The target was a DUF1653 domain-containing protein from Adhaeribacter.

Target sequence: MTLYNFNKGSHQERTILIGQHGTFLADRPGNQYRVCLYHMGEFYAEAYYQVKNNRLELVRGFKNQEFLEPYLDKIILPDIC

Starting minibinder sequence: SKEEKRILKILYLDFKALDPKVKPKDFKSELKKFFKKSKKEREKIYKMLFPDISPEYVEKVAKKALKKLSQ

Predicted starting complex, target first:
Amino acid sequence: MTLYNFNKGSHQERTILIGQHGTFLADRPGNQYRVCLYHMGEFYAEAYYQVKNNRLELVRGFKNQEFLEPYLDKIILPDIC
Amino acid sequence: SKEEKRILKILYLDFKALDPKVKPKDFKSELKKFFKKSKKEREKIYKMLFPDISPEYVEKVAKKALKKLSQ
């Protein structure tokens, strides 16, 4: 499955695809959301859950590693400076 | 360096993508497994994860990390 085809899908279609193909990697907070990062094979996806009701508000895919930066600060690799 | 740490953290996320049970404490063992792959396989992964960084540089960073973790 390509990033292009993923992002052309509806919210409901993207939600189903994350459940079928996604591997959870990390989460982060974001302005009243819990944002979950998934590996989708050739790309990544973010799912935005409202903290208040855990409702999934937005799903988006990306390949650009710039969008990984918010998750990296929480990763501490032991014995790596 | 900050760039070296970034490279290693992204590599860790790729290890976790293959096995969701992987945690940061497992990085040394996962990195050892990674180097059991052929050089061709490792370079394919570097090009996919780091399209803007030379695969030779990423390999250097990963080898340096494994050596440090083995001391």
């Amino acid at each position: 499955m390509t990033l292009y085809n993923f992002n052309k899908g509806s919210h409901q279609e993207r939600t189903i695809l994350i459940g079928q193909h996604g591997t959870f990697l990390a989460d982060r907070p974001g302005n009243q959301y819990r944002v979950c990062l998934y590996h989708m094979g050739e790309f990544y996806a973010e799912a935005y859950y409202q903290v208040k009701n855990n409702r999934l508000e937005l799903v988006r895919g990306f390949k650009n590693q710039e969008f990984l930066e918010p998750y990296l600060d929480k990763i501490i690799l032991p014995d790596i400076c | 360096s900050k760039e070296e740490k970034r490279i290693l953290k992204i590599l860790y996320l790729d290890f976790k993508a293959l096995d969701p049970k992987v945690k940061p404490k497992d990085f040394k063992s996962e990195l050892k497994k990674f180097f059991k792959k052929s050089k061709k396989e490792r370079e394919k992964i570097y090009k996919m994860l780091f399209p803007d960084i030379s695969p030779e540089y990423v390999e250097k960073v990963a080898k340096k990390a494994l050596k440090k973790l083995s001391q």

All structures and binding changes described here were computed predictions, not measurements.

## Design 1: position 10

Ile10→Tyr in the binder was expected to lower affinity for the target. In the first helix, Ile10 had packed against target Leu68 and Leu72. Tyrosine kept that packing, reached target Gln65, and hydrogen-bonded to its backbone and to Glu69. The added contacts did not explain the loss, and the swap was dropped.

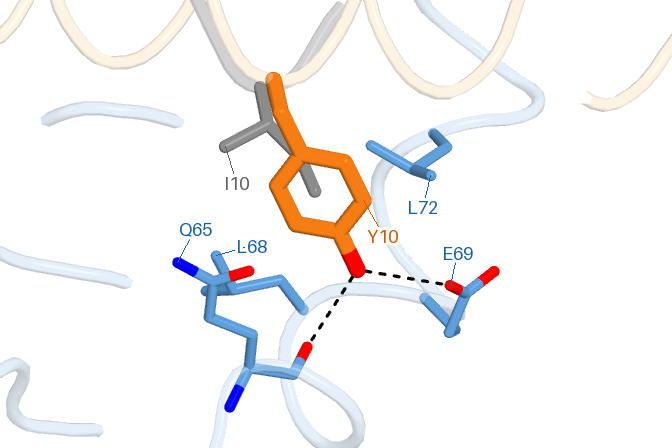
Ile10→Tyr near target Gln65, Leu68, Glu69 and Leu72, with the old side chain gray, the new one orange and target residues blue. Each close-up shows one of several predicted models, with close polar atoms joined by dashes; the text goes by what most predictions agree on, which may be fewer bonds.

## Design 2: position 12

The Tyr12→His change seemed to hurt predicted binding. Both rings rested on target Ile75 and Leu77, and binder Leu69 gained contact with target Pro78. The smaller, more polar histidine probably covered these hydrophobic side chains less well, so tyrosine stayed.

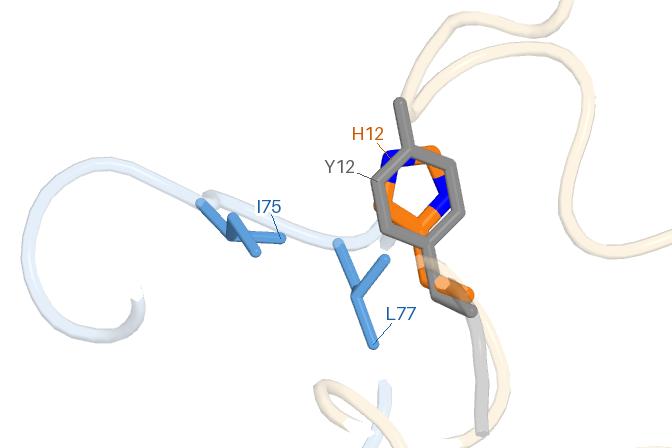
Tyr12→His beside target Ile75 and Leu77.

## Design 3: positions 16, 20, 35 and 68

The modelled interaction of the variant with Lys16→Gln, Pro20→Ser, Phe35→Ile and Lys68→Ile lost strength against the starting design. Gln16 still packed on target Leu25, but Ser20 only grazed target Thr23, where the loop proline had rested. Binder positions 35 and 68 made little or no contact. The loss could not be assigned to one swap, and none was kept.

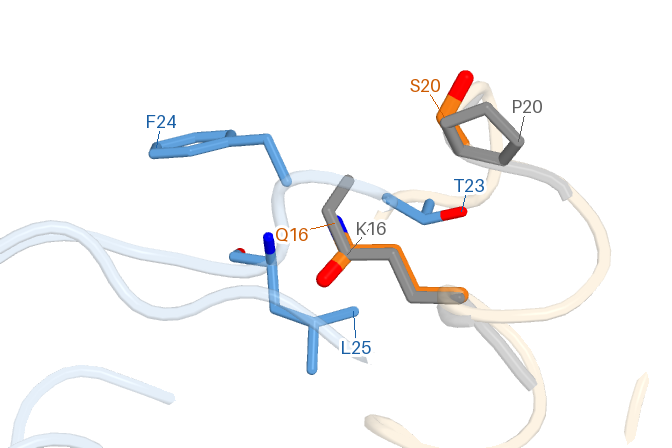
Lys16→Gln and Pro20→Ser near target Thr23, Phe24 and Leu25.

## Design 4: position 14

Predicted engagement of the target by the Asp14→Glu variant intensified. Both acids, in the first helix, only brushed target His39, so the contacts left the gain unexplained. Glutamate's extra methylene may have given its carboxylate better reach, and glutamate also generally suits helices better than aspartate. This became the best design so far.

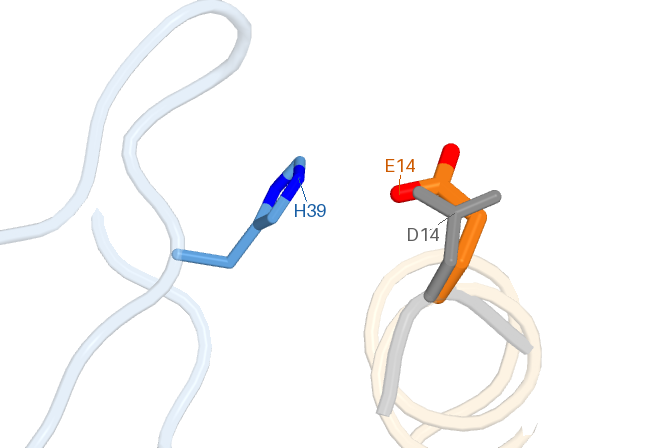
Asp14→Glu next to target His39.

## Design 5: position 14

Following Glu14→Leu, the binder was predicted to bind more weakly than the best design so far. Leucine lost even the light contact with target His39. Because leucine also suits helices, the result suggested that glutamate's polar tip mattered here. Glu14 was retained.

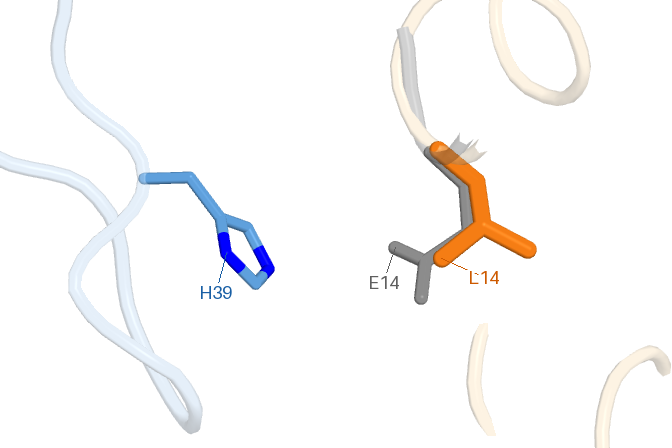
Glu14→Leu next to target His39.

## Design 6: positions 9, 13, 17 and 65

Together, Lys9→Glu, Leu13→Phe, Ala17→Ser and Ala65→Gln were expected to lower affinity sharply. Lys9 had hydrogen-bonded to the backbone of target Leu72 and Ile75; glutamate kept the packing there but lost the bonds, as expected if lysine's amine had been donating to backbone carbonyls.

Phe13 spread from target Ile75 to Leu25, Leu37, Tyr71 and Leu72, Ser17 stayed on target His39, and binder Gln65 bonded to the backbone of target Asp79. Elsewhere, binder Arg6 gained a salt bridge to target Asp73, while packing on target Leu68, Ile80 and Cys81 diminished. The lost Lys9 bonds were a plausible but unisolated cause, and the set was discarded.

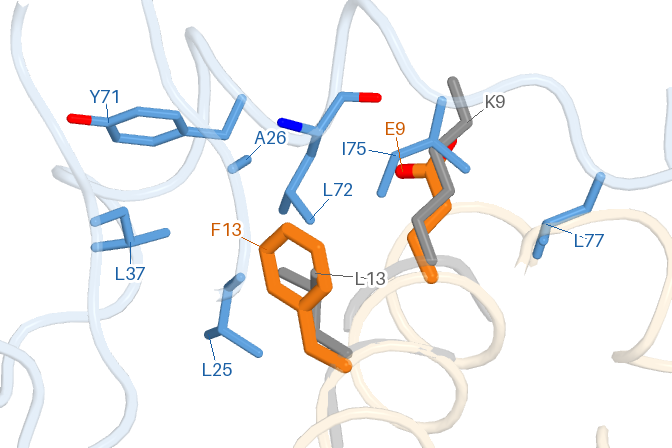
Leu13→Phe and Lys9→Glu among target Leu25, Leu37, Tyr71, Leu72 and Ile75.

## Design 7: positions 13, 14, 24 and 69

The combination of Leu13→Trp, Glu14→Asn, Pro24→Trp and Leu69→Ile seemed to hurt predicted binding badly. Leu13 had packed on target Ile75 and binder Leu69 on target Asp79 and Ile80, while Glu14 and Pro24 lay at the margins. The variant could not be placed reliably on the target, so its contacts could not be read. The bulky tryptophans may have crowded the interface. No swap was carried forward.

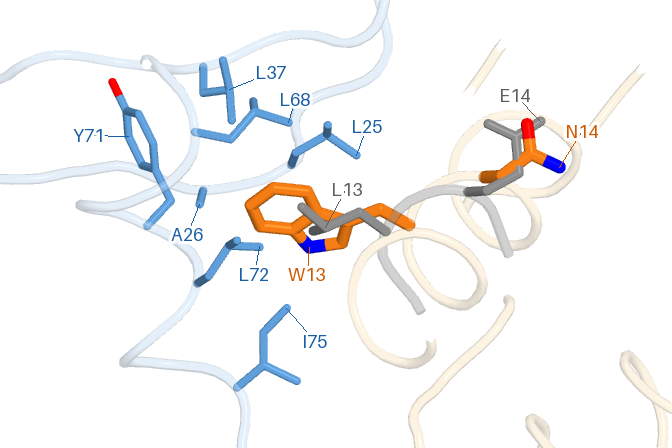
Leu13→Trp and Glu14→Asn near target Leu25, Leu37, Leu68, Tyr71, Leu72 and Ile75.

## Design 8: positions 5, 13, 17 and 68

With Lys5→Ser, Leu13→Ile, Ala17→Trp and Lys68→Arg, the computed interaction lost much of its strength against the best design so far. Serine gave up Lys5's packing on target Cys81, and binder Ile10 left target Leu68. Ile13 added target Leu25, Trp17 added target Thr23 alongside His39, and Arg68 stayed peripheral. A large ring in alanine's place may have shifted the first helix, although any of the swaps could have contributed. All were dropped.

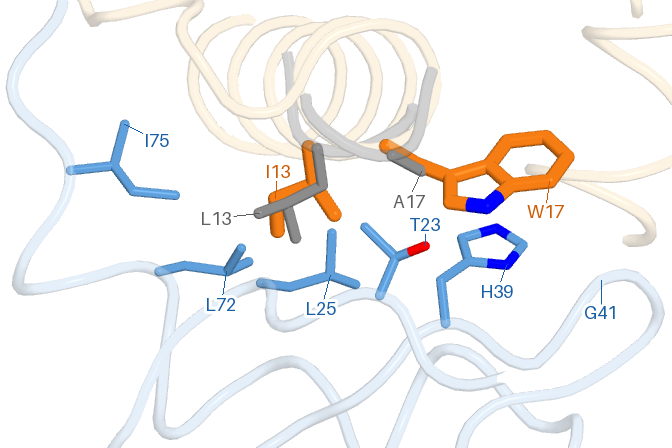
Ala17→Trp and Leu13→Ile near target Thr23, Leu25, His39, Leu72 and Ile75.

## Design 9: positions 5, 10, 20 and 24

Modelled engagement by the variant carrying Lys5→Trp, Ile10→Val, Pro20→Leu and Pro24→Ala waned. Trp5 extended from target Cys81 to Leu77 and Ile80, Leu20 stayed on target Thr23, and Ala24 settled on target Leu77. The shorter Val10, however, missed target Leu68, and binder Lys16 left target Leu25. These losses may have outweighed the new packing, and the set was not kept.

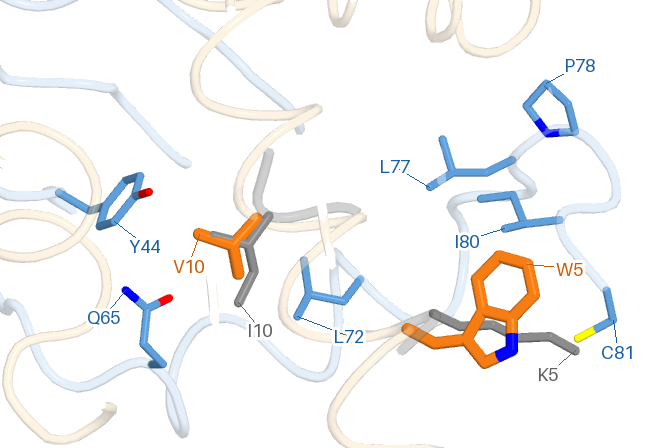
Ile10→Val and Lys5→Trp near target Gln65, Leu72, Leu77, Ile80 and Cys81.

## Design 10: positions 14, 23, 24 and 37

Following Glu14→Tyr, Lys23→Gly, Pro24→Glu and Lys37→Leu, the binder was predicted to bind more weakly. Glu24, in the second helix, packed on target Ile75 and Ile76 and bonded to the Ile76 backbone, where proline had only skimmed the surface. Binder loop positions 23 and 37 made no lasting contact. Tyr14 lost touch with target His39, as leucine had, which may have contributed. The best design so far stood.

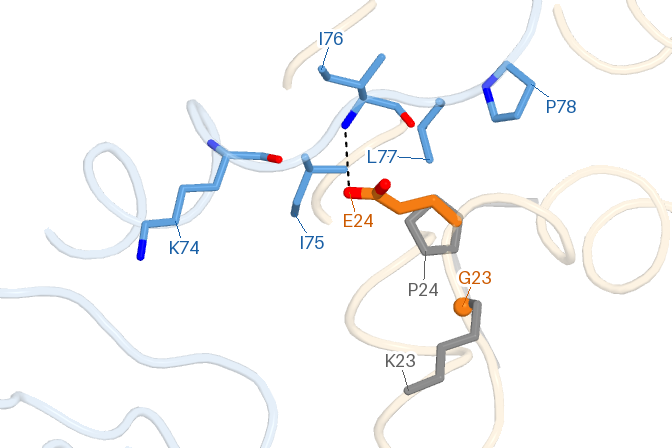
Pro24→Glu and Lys23→Gly along target Lys74 to Pro78.

## Design 11: positions 4, 20, 46 and 48

Glu4→Met, Pro20→Lys, Tyr46→Phe and Met48→Lys in the binder were together expected to raise affinity. Positions 4 and 46 stayed clear of the target, Lys20 exchanged proline's packing on target Thr23 for glancing contact with Thr23 and Phe24, and binder Ile10 left target Leu68. Lys48, in the third helix, came within reach of target Gly41 and Glu42, where methionine had made no stable contact. Attraction to Glu42 may have helped, but the contacts offered no clear explanation. All four swaps entered the best design so far.

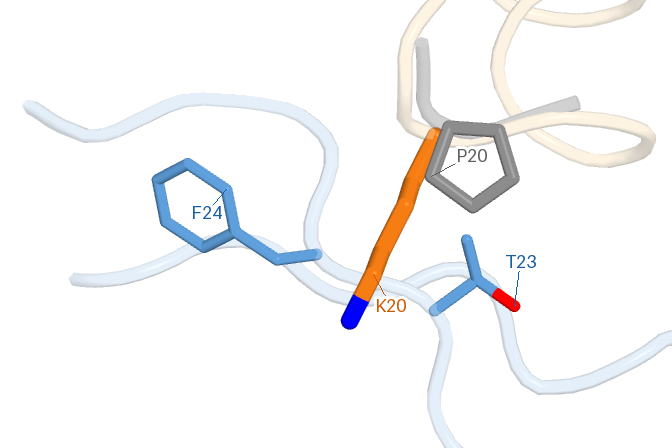
Pro20→Lys beside target Thr23 and Phe24.

## Design 12: position 9

The Lys9→Trp change seemed to hurt predicted binding severely, and the model found no dependable arrangement for the complex. Lysine had both packed on target Leu72 and Ile75 and bonded to their backbone. A rigid indole probably could not replace that slender, flexible chain and its terminal hydrogen-bond donor. Lys9 was retained.

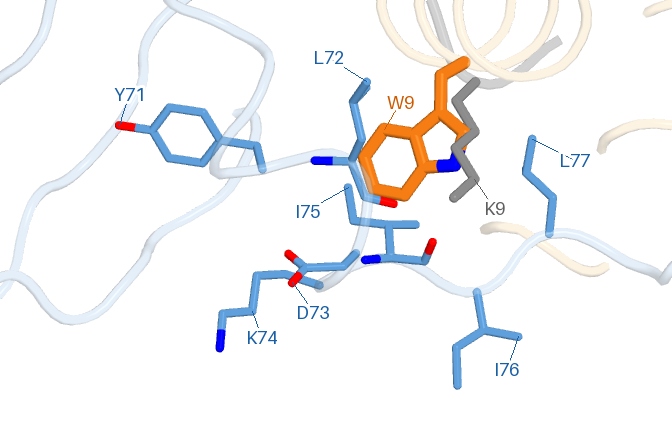
Lys9→Trp beside target Tyr71 to Leu77.

## Design 13: positions 21, 40, 49 and 53

The predicted interaction of the variant with Lys21→Asn, Lys40→Glu, Leu49→Ile and Ile53→Phe gained strength over the best design so far. Only position 49 touched the target, and its backbone hydrogen bond to target Gln65 was unchanged. The gains appeared in the first helix: Arg6 bonded to the backbone of target Gln65, Lys9 reached target Cys81, and Leu13 packed on target Leu25. The swaps may have acted indirectly by adjusting how the helices sat, and all four were carried forward.

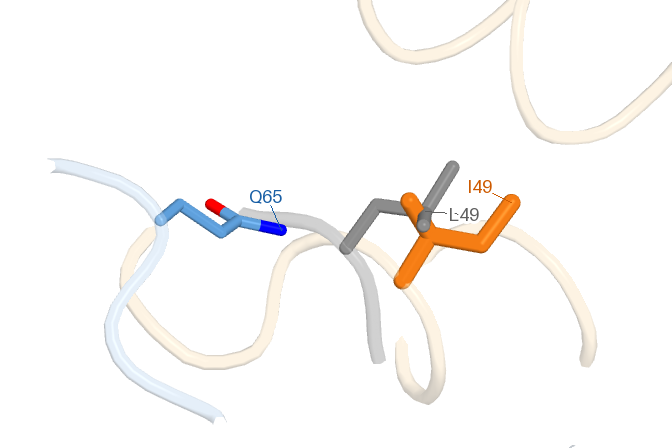
Leu49→Ile next to target Gln65.

## Design 14: position 17

Computed engagement by the Ala17→Val variant waned. Valine still packed on target His39, but binder Leu13 left target Leu25, and Glu14 lost a hydrogen bond that it had by then formed with target Tyr44. The branched side chain probably held this end of the first helix slightly off the target's strands. Alanine stayed.

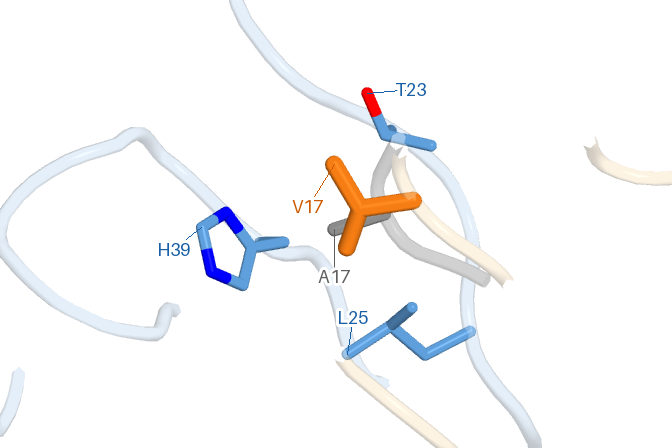
Ala17→Val near target Thr23, Leu25 and His39.

## Design 15: positions 16, 17, 24 and 48

Following Lys16→Ser, Ala17→Val, Pro24→Glu and Lys48→Glu, the binder was predicted to bind far more weakly. Ser16 traded packing on target Leu25 for a bond to the Phe24 backbone, Val17 touched target Thr23 and His39, and Glu24 made no stable contact. Glu48 removed the salt bridge that Lys48 now made with target Glu42, putting like charges close together. Binder Tyr12 and Leu13 also lost packing on target Leu77 and Ile75, respectively. The drop exceeded that for Ala17→Val alone, suggesting further harm from the other swaps. None was kept.

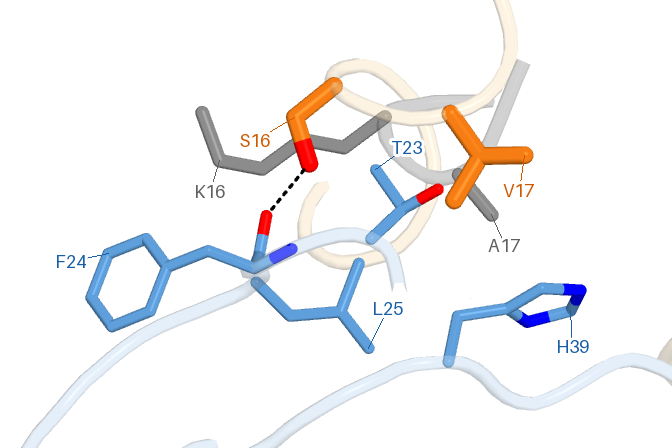
Ala17→Val and Lys16→Ser near target Thr23, Phe24, Leu25 and His39.

## Design 16: positions 5, 17, 65 and 68

Lys5→Leu, Ala17→Lys, Ala65→Glu and Lys68→Asp were jointly expected to lower affinity. Leu5 lost target Cys81, while Lys17 remained on target His39. In the fourth helix, Glu65 packed on target Ile80, Asp68 withdrew from the target, and Leu69 lost Ile80, although binder Lys28 gained target Asp79. Added negative charge near Asp79 or extra bulk at position 17 could have been responsible. The set was dropped.

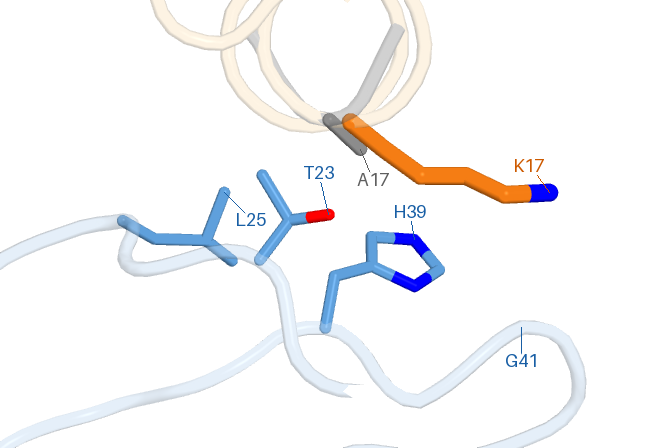
Ala17→Lys near target Thr23, Leu25, His39 and Gly41.

## Design 17: positions 9, 27, 68 and 69

The combination of Lys9→Met, Phe27→Val, Lys68→Arg and Leu69→Val seemed to hurt predicted binding greatly. Methionine packed on target Leu72 and Ile75 but lost lysine's backbone bonds and its contact with Cys81. Val27 kept target Ile80 but not Leu77, Val69 lost target Asp79 and Ile80, and Arg68 remained marginal. Missing hydrogen bonds and thinner packing probably both counted, and the swaps were discarded.

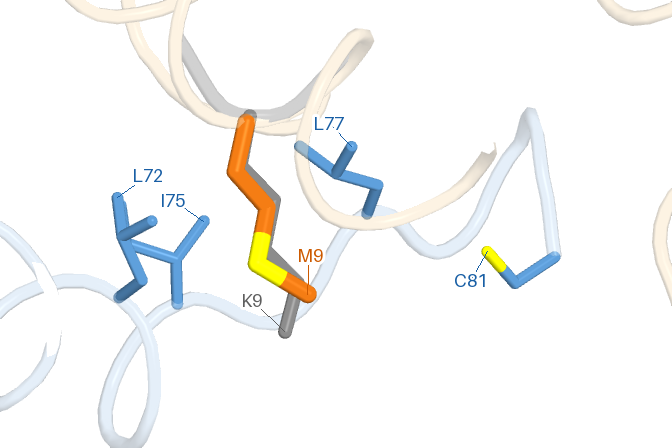
Lys9→Met among target Leu72, Ile75, Leu77 and Cys81.

## Design 18: positions 9, 17, 27 and 48

With Lys9→Met, Ala17→Lys, Phe27→Tyr and Lys48→Glu, the modelled interaction lost considerable strength against the best design so far. Met9 extended its packing to target Leu68 and Tyr71 but again lacked the backbone bonds. Lys17 and Tyr27 preserved their predecessors' contacts, whereas Glu48 lost the salt bridge to target Glu42. Binder Arg6 and Glu14 also lost their bonds to target Gln65 and Tyr44, respectively. Broader packing apparently did not offset these polar losses, and the set was not kept.

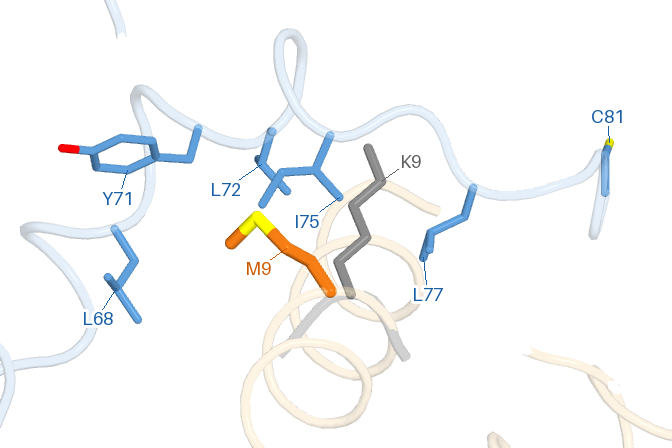
Lys9→Met among target Leu68, Tyr71, Leu72, Ile75, Leu77 and Cys81.

## The final design and the target's preferences

Design 13 was the best overall, with a confidently modelled interface and much stronger predicted binding than the start. It combined Asp14→Glu with the swaps of designs 11 and 13.

Final sequence: SKEMKRILKILYLEFKALDKNVKPKDFKSELKKFFKKSKEEREKIFKKIFPDFSPEYVEKVAKKALKKLSQ

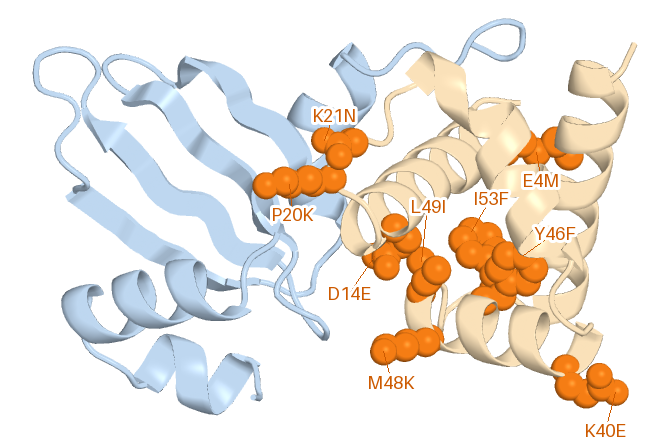
The whole final complex, with the target pale blue, the binder pale orange and side chains that differ from the start as orange spheres.

The predictions favored an interface carried by the binder's first helix. Lysine suited position 9, bonding to the backbone of target Leu72 and Ile75; every design that replaced it fared far worse, though only tryptophan was tried alone. Glutamate suited position 14, where it finally hydrogen-bonded to target His39 and Tyr44, and a small alanine suited position 17 against His39.

The favored packing placed binder Ile10 on target Leu68 and Leu72, Tyr12 on Ile75 and Leu77, and Leu13 on Leu25 and Ile75. Binder Leu8, Phe27 and Leu69 covered target Ile80, while the long chains of binder Lys5 and Lys16 lay on target Cys81 and Leu25. Binder Arg6 and Lys48 supplied positive partners for target Glu69 and Glu42.

The predictions disfavored extra bulk at binder positions 9 and 17, tyrosine or valine at 10, histidine at 12 and loss of the acid at 14. On evidence from combined swaps only, they also argued against an acid at 48 and shorter side chains at 27 and 69. Added contacts did not by themselves improve predicted binding, particularly when existing hydrogen bonds were lost.